Designing a Minibinder for a STAS Domain Protein

The target is a STAS domain-containing protein from Bacillaceae. Its site combines helices and loops, with hydrophobic side chains bordered by polar ones.

Target sequence: MAKIENMTDNGGYVIDVKVTSKTVYMNVVGAFTPDQADKFHQDYEKQIGSISTIDYVLQVDCKDMKVINQEMTPKLTQSFELYKKSGFKKIEFLINNNVVIKMQLNRIAKTVDLPNYEIIGA

Starting binder, 88 residues: MKIKELLKMLENNKVLEASDEDFKILVKYAAKPKTRRFNDEDFKEVKRRIKEKHAEDLPILSFEDKIGFLTALAIEVNKEKKAREKNQ

Computed backbone of the complex, before any changes:
């Protein structure tokens, strides 16, 4: 399955379905505009629609993600709702040791009652 | 300073201008009970981390996230405090 890459100067994403390791790897970089967030959601649904997600781990690599402002919080919440709906075996958020990103991810995860997730970082 | 005024300072990204005593009041409000065992140096450490590591993040955060951020910093400082006490 081909990966999707959509990178600009201000940020972007990669969605890479790794069949051999049963992992959907996503890299989220920088700060999204609302249009980029909408495109990300469309591309996510496209990539996930062809696999049996119960067998897969979703890895969301947030190590290069910028902190989320008030305008983008609904878009991130929408992303987490999609992750919840997808039914992955496990959801892993990869972060650097960044207390702000960790707090934001945990707050959104709690808001949507995201199942079976872990925030992994140094 | 009263808590309402301190919350406005936080919202306006001026919290680092607060006195150490006023900053302590704000962090206690935001992060209780996580600061139950804090001494004055622990509160100064929270302020230092904002100034040195997160000053550019603070204006980006929503007000709700600014409150959550103070709580997260207090948790981080508290964990490190407990680890030091365990190793002594």
């Amino acid at each position: 399955m081909a990966k999707i890459e959509n990178m600009t100067d201000n940020g972007g994403y990669v969605i890479d379905v790794k069949v051999t390791s049963k992992t959907v790897y996503m890299n989220v970089v920088g700060a999204f505009t609302p249009d980029q967030a909408d495109k990300f959601h469309q591309d996510y649904e496209k990539q996930i629609g062809s696999i049996s997600t119960i067998d897969y781990v979703l890895q969301v690599d947030c190590k290069d993600m910028k902190v989320i402002n008030q305008e983008m919080t609904p878009k991130l919440t929408q992303s987490f709702e999609l992750y919840k709906k997808s039914g992955f075996k496990k959801i892993e958020f990869l972060i650097n040791n960044n207390v702000v990103i960790k707090m934001q991810l945990n707050r959104i995860a709690k808001t949507v009652d995201l199942p079976n997730y872990e925030i992994i970082g140094a | 300073m009263k808590i309402k005024e301190l919350l406005k300072m936080l919202e306006n990204n001026k919290v680092l201008e607060a006195s150490d005593e006023d900053f302590k009041i704000l962090v206690k409000y935001a992060a209780k009970p996580k600061t139950r065992r804090f001494n004055d140096e622990d509160f100064k450490e929270v302020k230092r981390r904002i100034k040195e590591k997160h000053a550019e993040d603070l204006p980006i955060l929503s007000f709700e996230d600014k409150i959550g951020f103070l709580t997260a910093l207090a948790i981080e400082v508290n964990k490190e405090k407990k680890a030091r006490e365990k190793n002594q």

All structures and binding effects here are computed estimates, untested by experiment. Each trial mutates the parent, the best binder so far.

1. Problem: Binder Asp57 touches target Val67, Glu64 forms a salt bridge with target Arg107, and Thr71 has no steady contact. What do D57E, E64Q and T71V do? Solution: They are predicted to boost binding and are kept. Gln64 still touches Arg107, without the bridge. Glu57 retains Val67 and adds a hydrogen bond to target Asn98, so its longer reach may help.

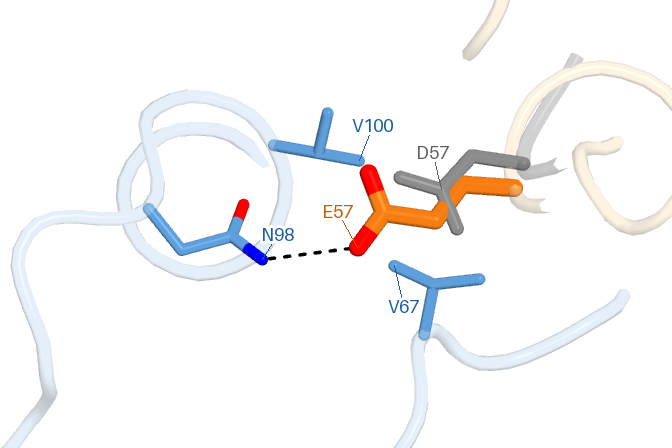
D57E near target Val67, Asn98 and Val100, with the old side chain gray, the new one orange and target residues blue. Here and below, any dashes link polar atoms that lie close in one sampled model; the text counts only contacts that most of the models share.

2. Problem: The binder's loop residue Leu61 rests on target Val67 and Val100, Phe69 touches Val100, and Ile75 lies outside the interface. How do L61I, F69M and I75K fare? Solution: The variant comes out ahead in the prediction and becomes the parent. Ile61 and Met69 keep the same partners, while binder Asp65 gains packing against target Gln104 and Ala72 loosens from target Met103. The reshaped hydrophobic pair may fit the valines better.

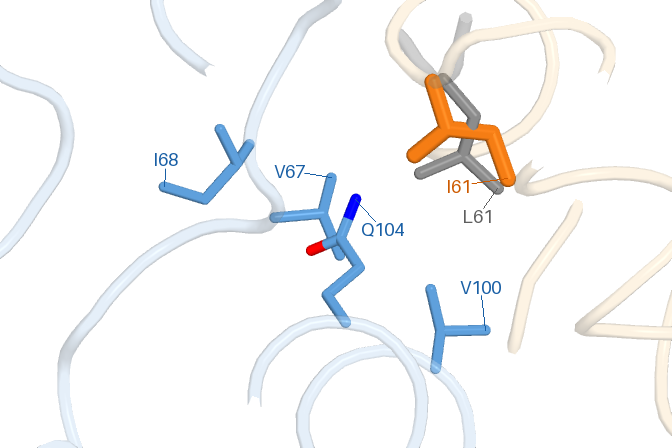
L61I beside target Val67 and Val100.

3. Problem: Binder Ile60 touches target Val67 and Asn69, and Ser62 meets target Gln70. Binder Asp65 contacts target Met103, hydrogen-bonds to Gln104 and pairs with Arg107. What follows from I60S, S62Q and D65F? Solution: Predicted binding diminishes sharply, and the parent stays. No reliable binding arrangement emerges. Phenylalanine cannot supply aspartate's polar bonds and serine offers little hydrophobic surface, so either could be responsible.

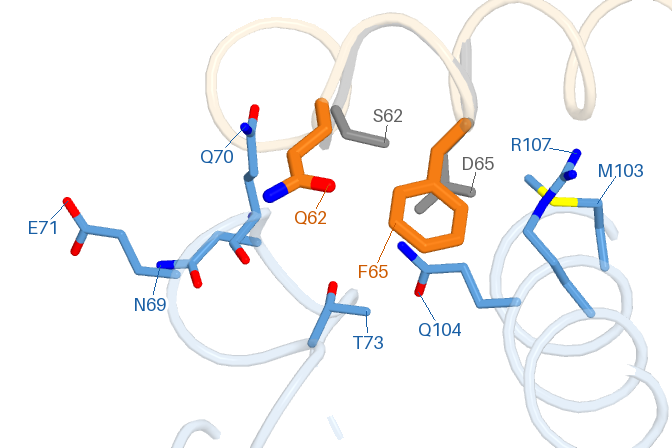
D65F and S62Q overlaid on the parent's pose, near target Gln70, Gln104 and Arg107.

4. Problem: Binder His54 touches target Val100, Ile60 covers target Val67 and Asn69, and Ala72 grazes target Val99 and Met103. What about H54S, I60V and A72Q? Solution: This variant falls far behind in the prediction. Gln72 settles against Val99 and Met103, but Ser54 loses contact, Val60 hardly reaches its partners, and the binder shifts, parting Gln64 from target Arg107. Shortening two helix 3 side chains probably removes support.

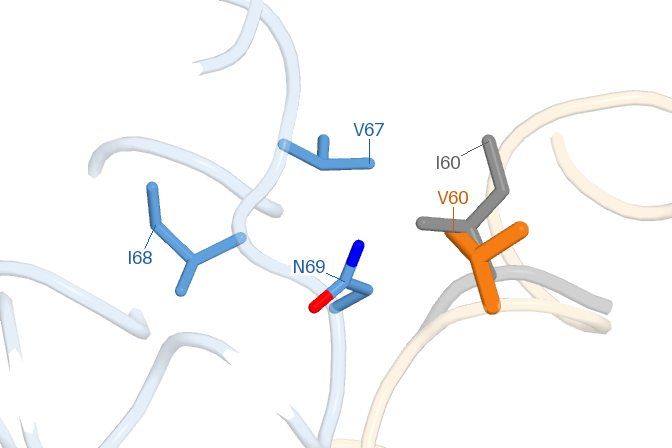
I60V beside target Val67 and Asn69.

5. Problem: Binder Lys34 in helix 2, Lys53 in helix 3, and Asn78 and Lys86 in helix 4 make no steady target contact. What is the effect of K34Y, K53E, N78K and K86A? Solution: Together they are predicted to boost binding, giving a new parent. The replacements also stay off the target, so contacts do not explain the gain.

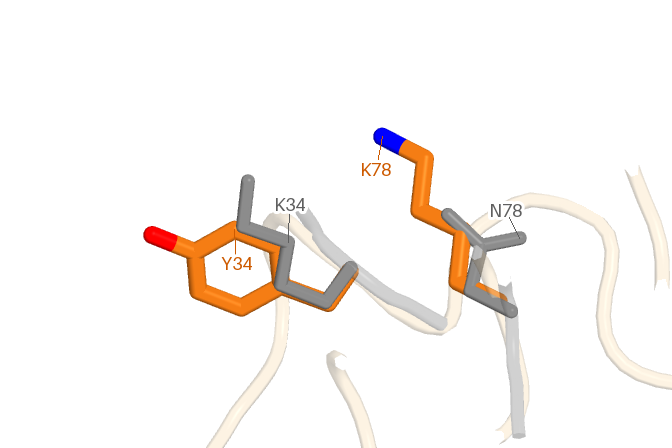
K34Y and N78K, with no target residue close enough to draw.

6. Problem: Binder Ile61 touches target Val67 and Val100, Gln64 touches target Arg107, and Pro33 and Lys78 sit outside the interface. How do P33K, I61L, Q64E and K78N compare? Solution: Predicted binding is about unchanged, and the parent stays. Leu61 keeps both valines, and Glu64 makes a salt bridge and a backbone hydrogen bond with Arg107, while binder Asp65 loses packing on target Gln104. The extra bonds may merely repay the cost of shedding water.

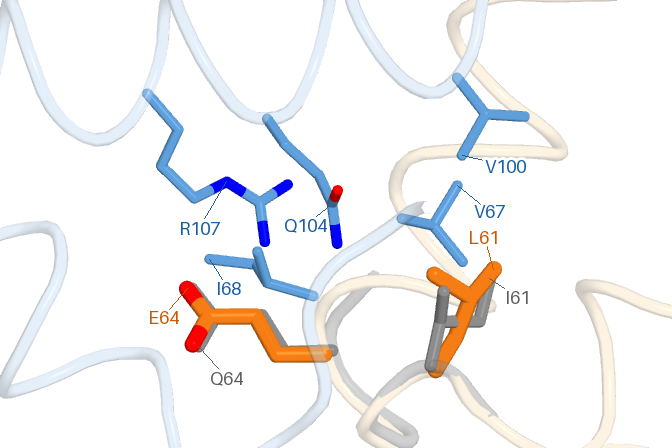
I61L and Q64E near target Val67, Val100 and Arg107.

7. Problem: Binder Glu57 bonds to target Asn98 and touches Val67, Ile61 spans target Val67 and Val100, Ser62 meets target Gln70, and Met69 touches Val100. What happens with E57H, I61M, S62D and M69L? Solution: They are predicted to diminish binding greatly. Asp62 gains a salt bridge to target Arg107, and Ile60 and Met61 form backbone hydrogen bonds with Gln70. However, His57 loses Asn98, Met61 loses Val67 and Leu69 only skims the target, losses that apparently outweigh the new bonds.

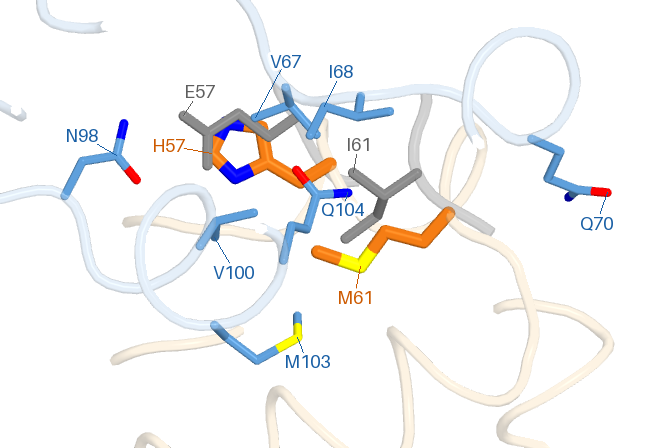
I61M and E57H near target Val67, Gln70, Asn98 and Val100.

8. Problem: Binder Asn39 has no steady contact, Ile61 lies against target Val67 and Val100, and Glu76 now touches target Val99. Where do N39K, I61M and E76L lead? Solution: The design comes out behind in the prediction. Met61 again keeps Val100 without Val67, and Leu76 leaves the target. Thinner coverage of the valines is a likely cause.

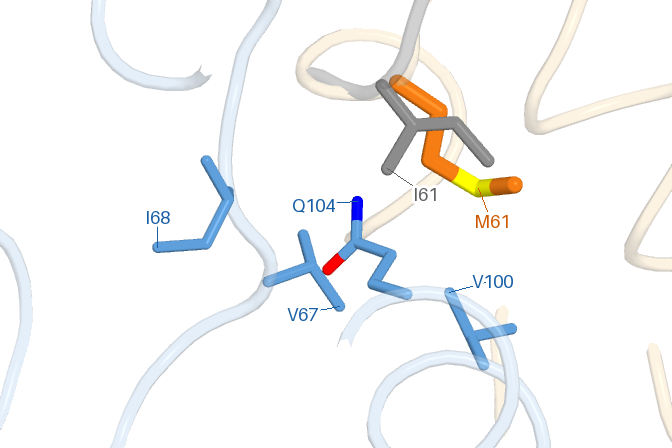
I61M beside target Val67 and Val100.

9. Problem: In this parent, His54 touches target Val99 and Val100, Gln64 touches target Arg107, and Met69 touches Val100. Do H54W, Q64E and M69L help or hurt? Solution: Binding is predicted to diminish steeply. Trp54 keeps both valines and Glu64 regains its bridge, but Leu69 makes only glancing contact. Binder Glu57, Ile61 and Leu73 lose their links to target Asn98, Val100 and Val99, respectively. Bulky tryptophan or branched leucine may disturb the fit.

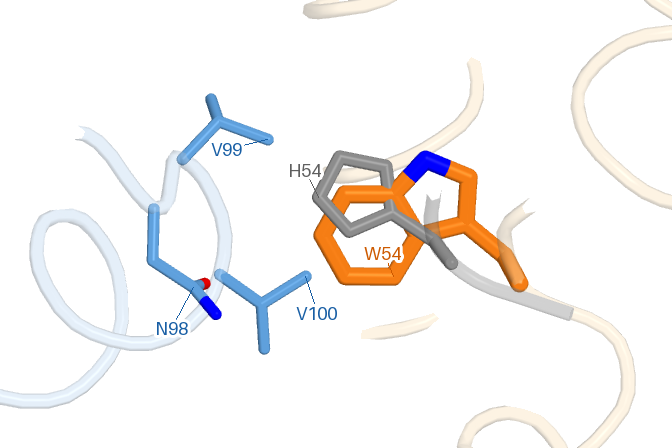
H54W near target Asn98, Val99 and Val100.

10. Problem: Binder Glu52 is off the interface, Glu57 engages target Val67 and Asn98, and Ile61 touches target Val67 and Val100. What do E52D, E57H and I61L bring? Solution: The prediction puts them behind the parent. Leu61 keeps its partners, and His57 touches both valines but lacks the Asn98 bond. Since Leu61 is tolerated in trial 6, that missing bond is the likelier cause.

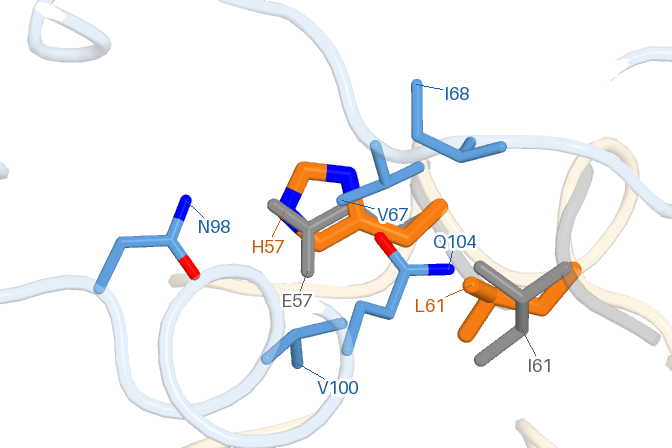
I61L and E57H near target Val67, Asn98 and Val100.

11. Problem: Binder Ile61, Met69 and Leu73 together cover target Val67, Val99 and Val100, while Ala72 brushes target Val99 and Met103. How does the binder take I61Y, M69E, A72L and L73F? Solution: It comes out far behind in the prediction and cannot be placed on the target with confidence. Three larger side chains may crowd the patch, while glutamate brings charge to a hydrophobic surface.

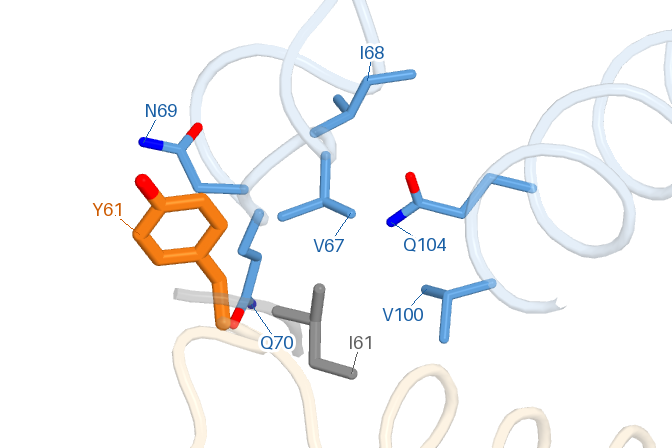
I61Y overlaid on the parent's pose, near target Val67 and Val100.

12. Problem: Binder Glu57 and Ile60 share target Val67, Asp65 engages target Met103, Gln104 and Arg107, and Leu73 touches target Val99. What results from E57A, I60M, D65H and L73F? Solution: Predicted binding is greatly diminished. Much of the packing survives, and Met60 adds a backbone hydrogen bond with target Gln70. Yet Ala57 cannot bond to target Asn98, His65 lacks the salt bridge, and binder Ile61 and Gln64 lose target Val100 and Arg107, respectively. Removing the two carboxylates plausibly contributes.

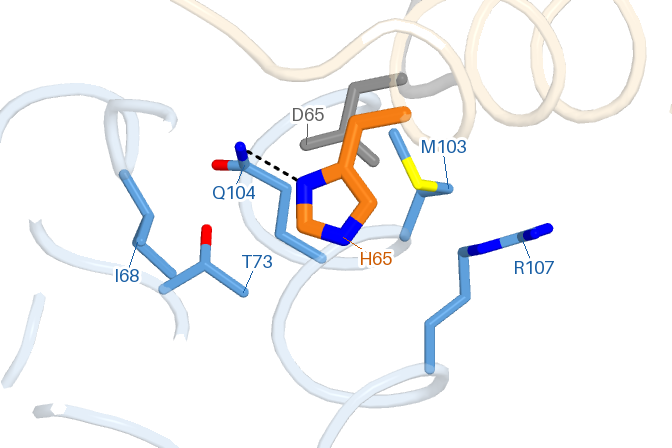
D65H near target Met103, Gln104 and Arg107.

13. Problem: Binder Arg36 has no steady partner, Ile61 touches target Val67 and Val100, and Met69 shares Val100. How do R36E, I61L and M69F perform? Solution: They come out behind in the prediction. Leu61 and Phe69 keep the same partners, while binder Asp65 loses packing on target Gln104. Trial 6 shares both Leu61 and that loss without a net penalty, which points tentatively to the rigid Phe69 ring or the charge reversal at 36.

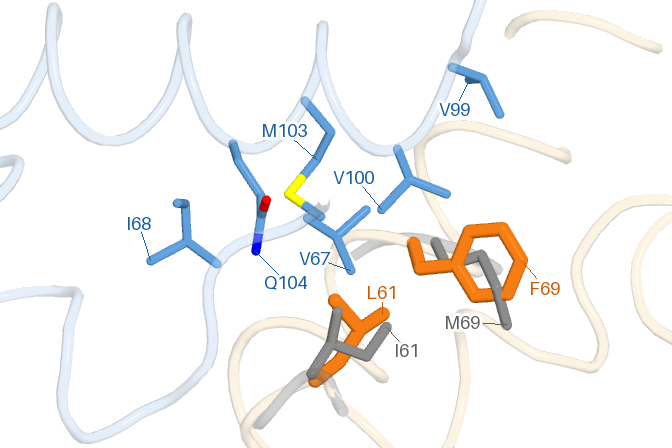
I61L and M69F near target Val67, Val100 and Gln104.

14. Problem: Binder His54 and Ile61 cover target Val67, Val99 and Val100 between them, and Asp65 bonds to target Gln104 and Arg107. What do H54K, I61W and D65I change? Solution: They are predicted to diminish binding severely, and the modeled placement is uncertain. Isoleucine cannot replace aspartate's bonds, and lysine's charge or tryptophan's bulk may suit the valines poorly.

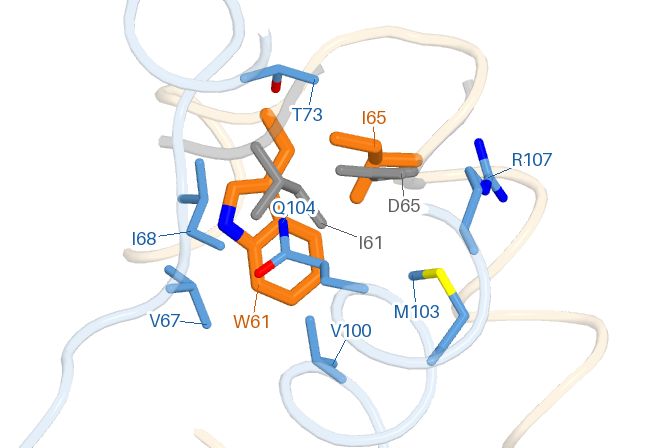
I61W and D65I overlaid on the parent's pose, near target Val67, Val100, Gln104 and Arg107.

15. Problem: Binder Glu52 has no steady contact, Glu57 engages target Val67 and Asn98, Gln64 touches target Arg107, and Glu76 touches target Val99. What of E52D, E57H, Q64E and E76M? Solution: This set lands behind in the prediction. Met76 keeps Val99 and Glu64 bridges to Arg107, but His57 again trades the Asn98 bond for contact with target Val100, seemingly a poor exchange.

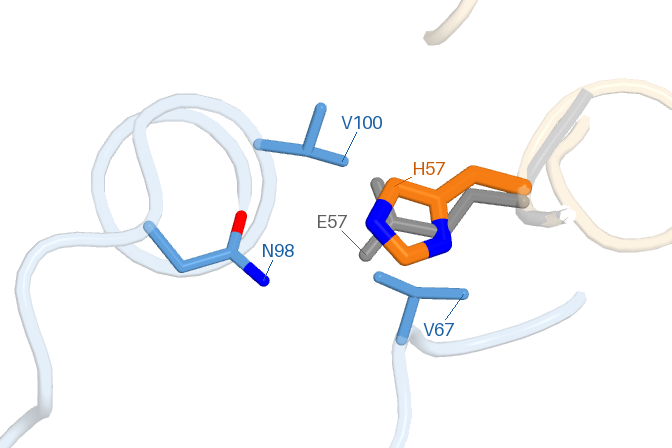
E57H near target Val67, Asn98 and Val100.

16. Problem: Binder Val15 is off the interface, Ile60 touches target Val67 and Asn69, Asp65 bonds to target Gln104 and Arg107, and Met69 meets target Val100. How do V15A, I60K, D65Q and M69L turn out? Solution: The variant trails far behind in the prediction, with no dependable model of the complex. Losing the charge at 65 or the hydrophobic fit at 60 and 69 could explain it.

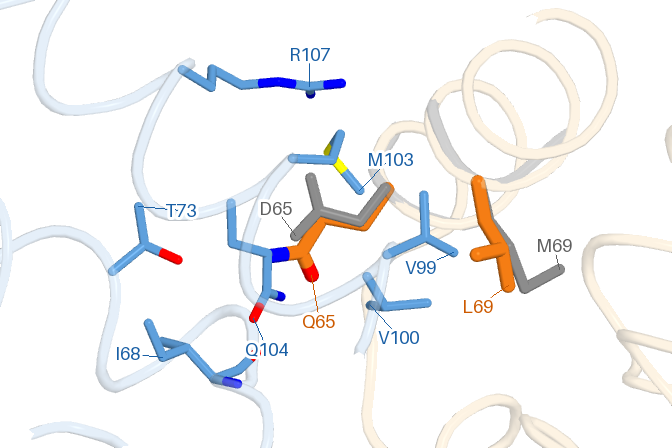
D65Q and M69L overlaid on the parent's pose, near target Val100, Gln104 and Arg107.

The best design comes from trial 5 and is far ahead of the start in the prediction. It carries K34Y, K53E, D57E, L61I, E64Q, F69M, T71V, I75K, N78K and K86A, and its interface is modeled with confidence.

Final sequence: MKIKELLKMLENNKVLEASDEDFKILVKYAAKPYTRRFNDEDFKEVKRRIKEEHAEELPIISFQDKIGMLVALAKEVKKEKKAREANQ

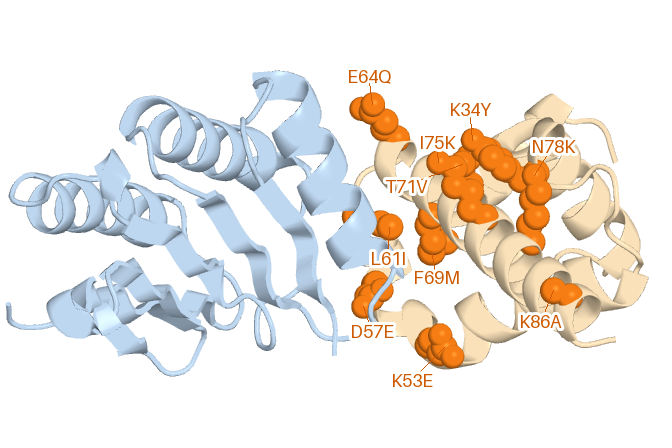
The final complex, with the target pale blue, the binder pale orange and side chains that differ from the start as orange spheres.

Because mutations always come in groups, each position's preference is an inference. The predictions favor covering target Val67, Val99 and Val100 with medium-sized, mostly hydrophobic side chains: binder His54, Ile60, Ile61 (or leucine), Met69 and Leu73, with Glu76 alongside. Around this patch, they favor binder Glu57 reaching target Asn98, and Asp65 bonding to target Gln104 and Arg107. Binder Ser62 meets target Gln70, and either glutamine or glutamate appears acceptable at 64. The predictions disfavor designs that replace Asp65, lose the Asn98 bond, shorten residues 54 and 60, put methionine at 61 or leucine at 69, or crowd the valines with large aromatic rings.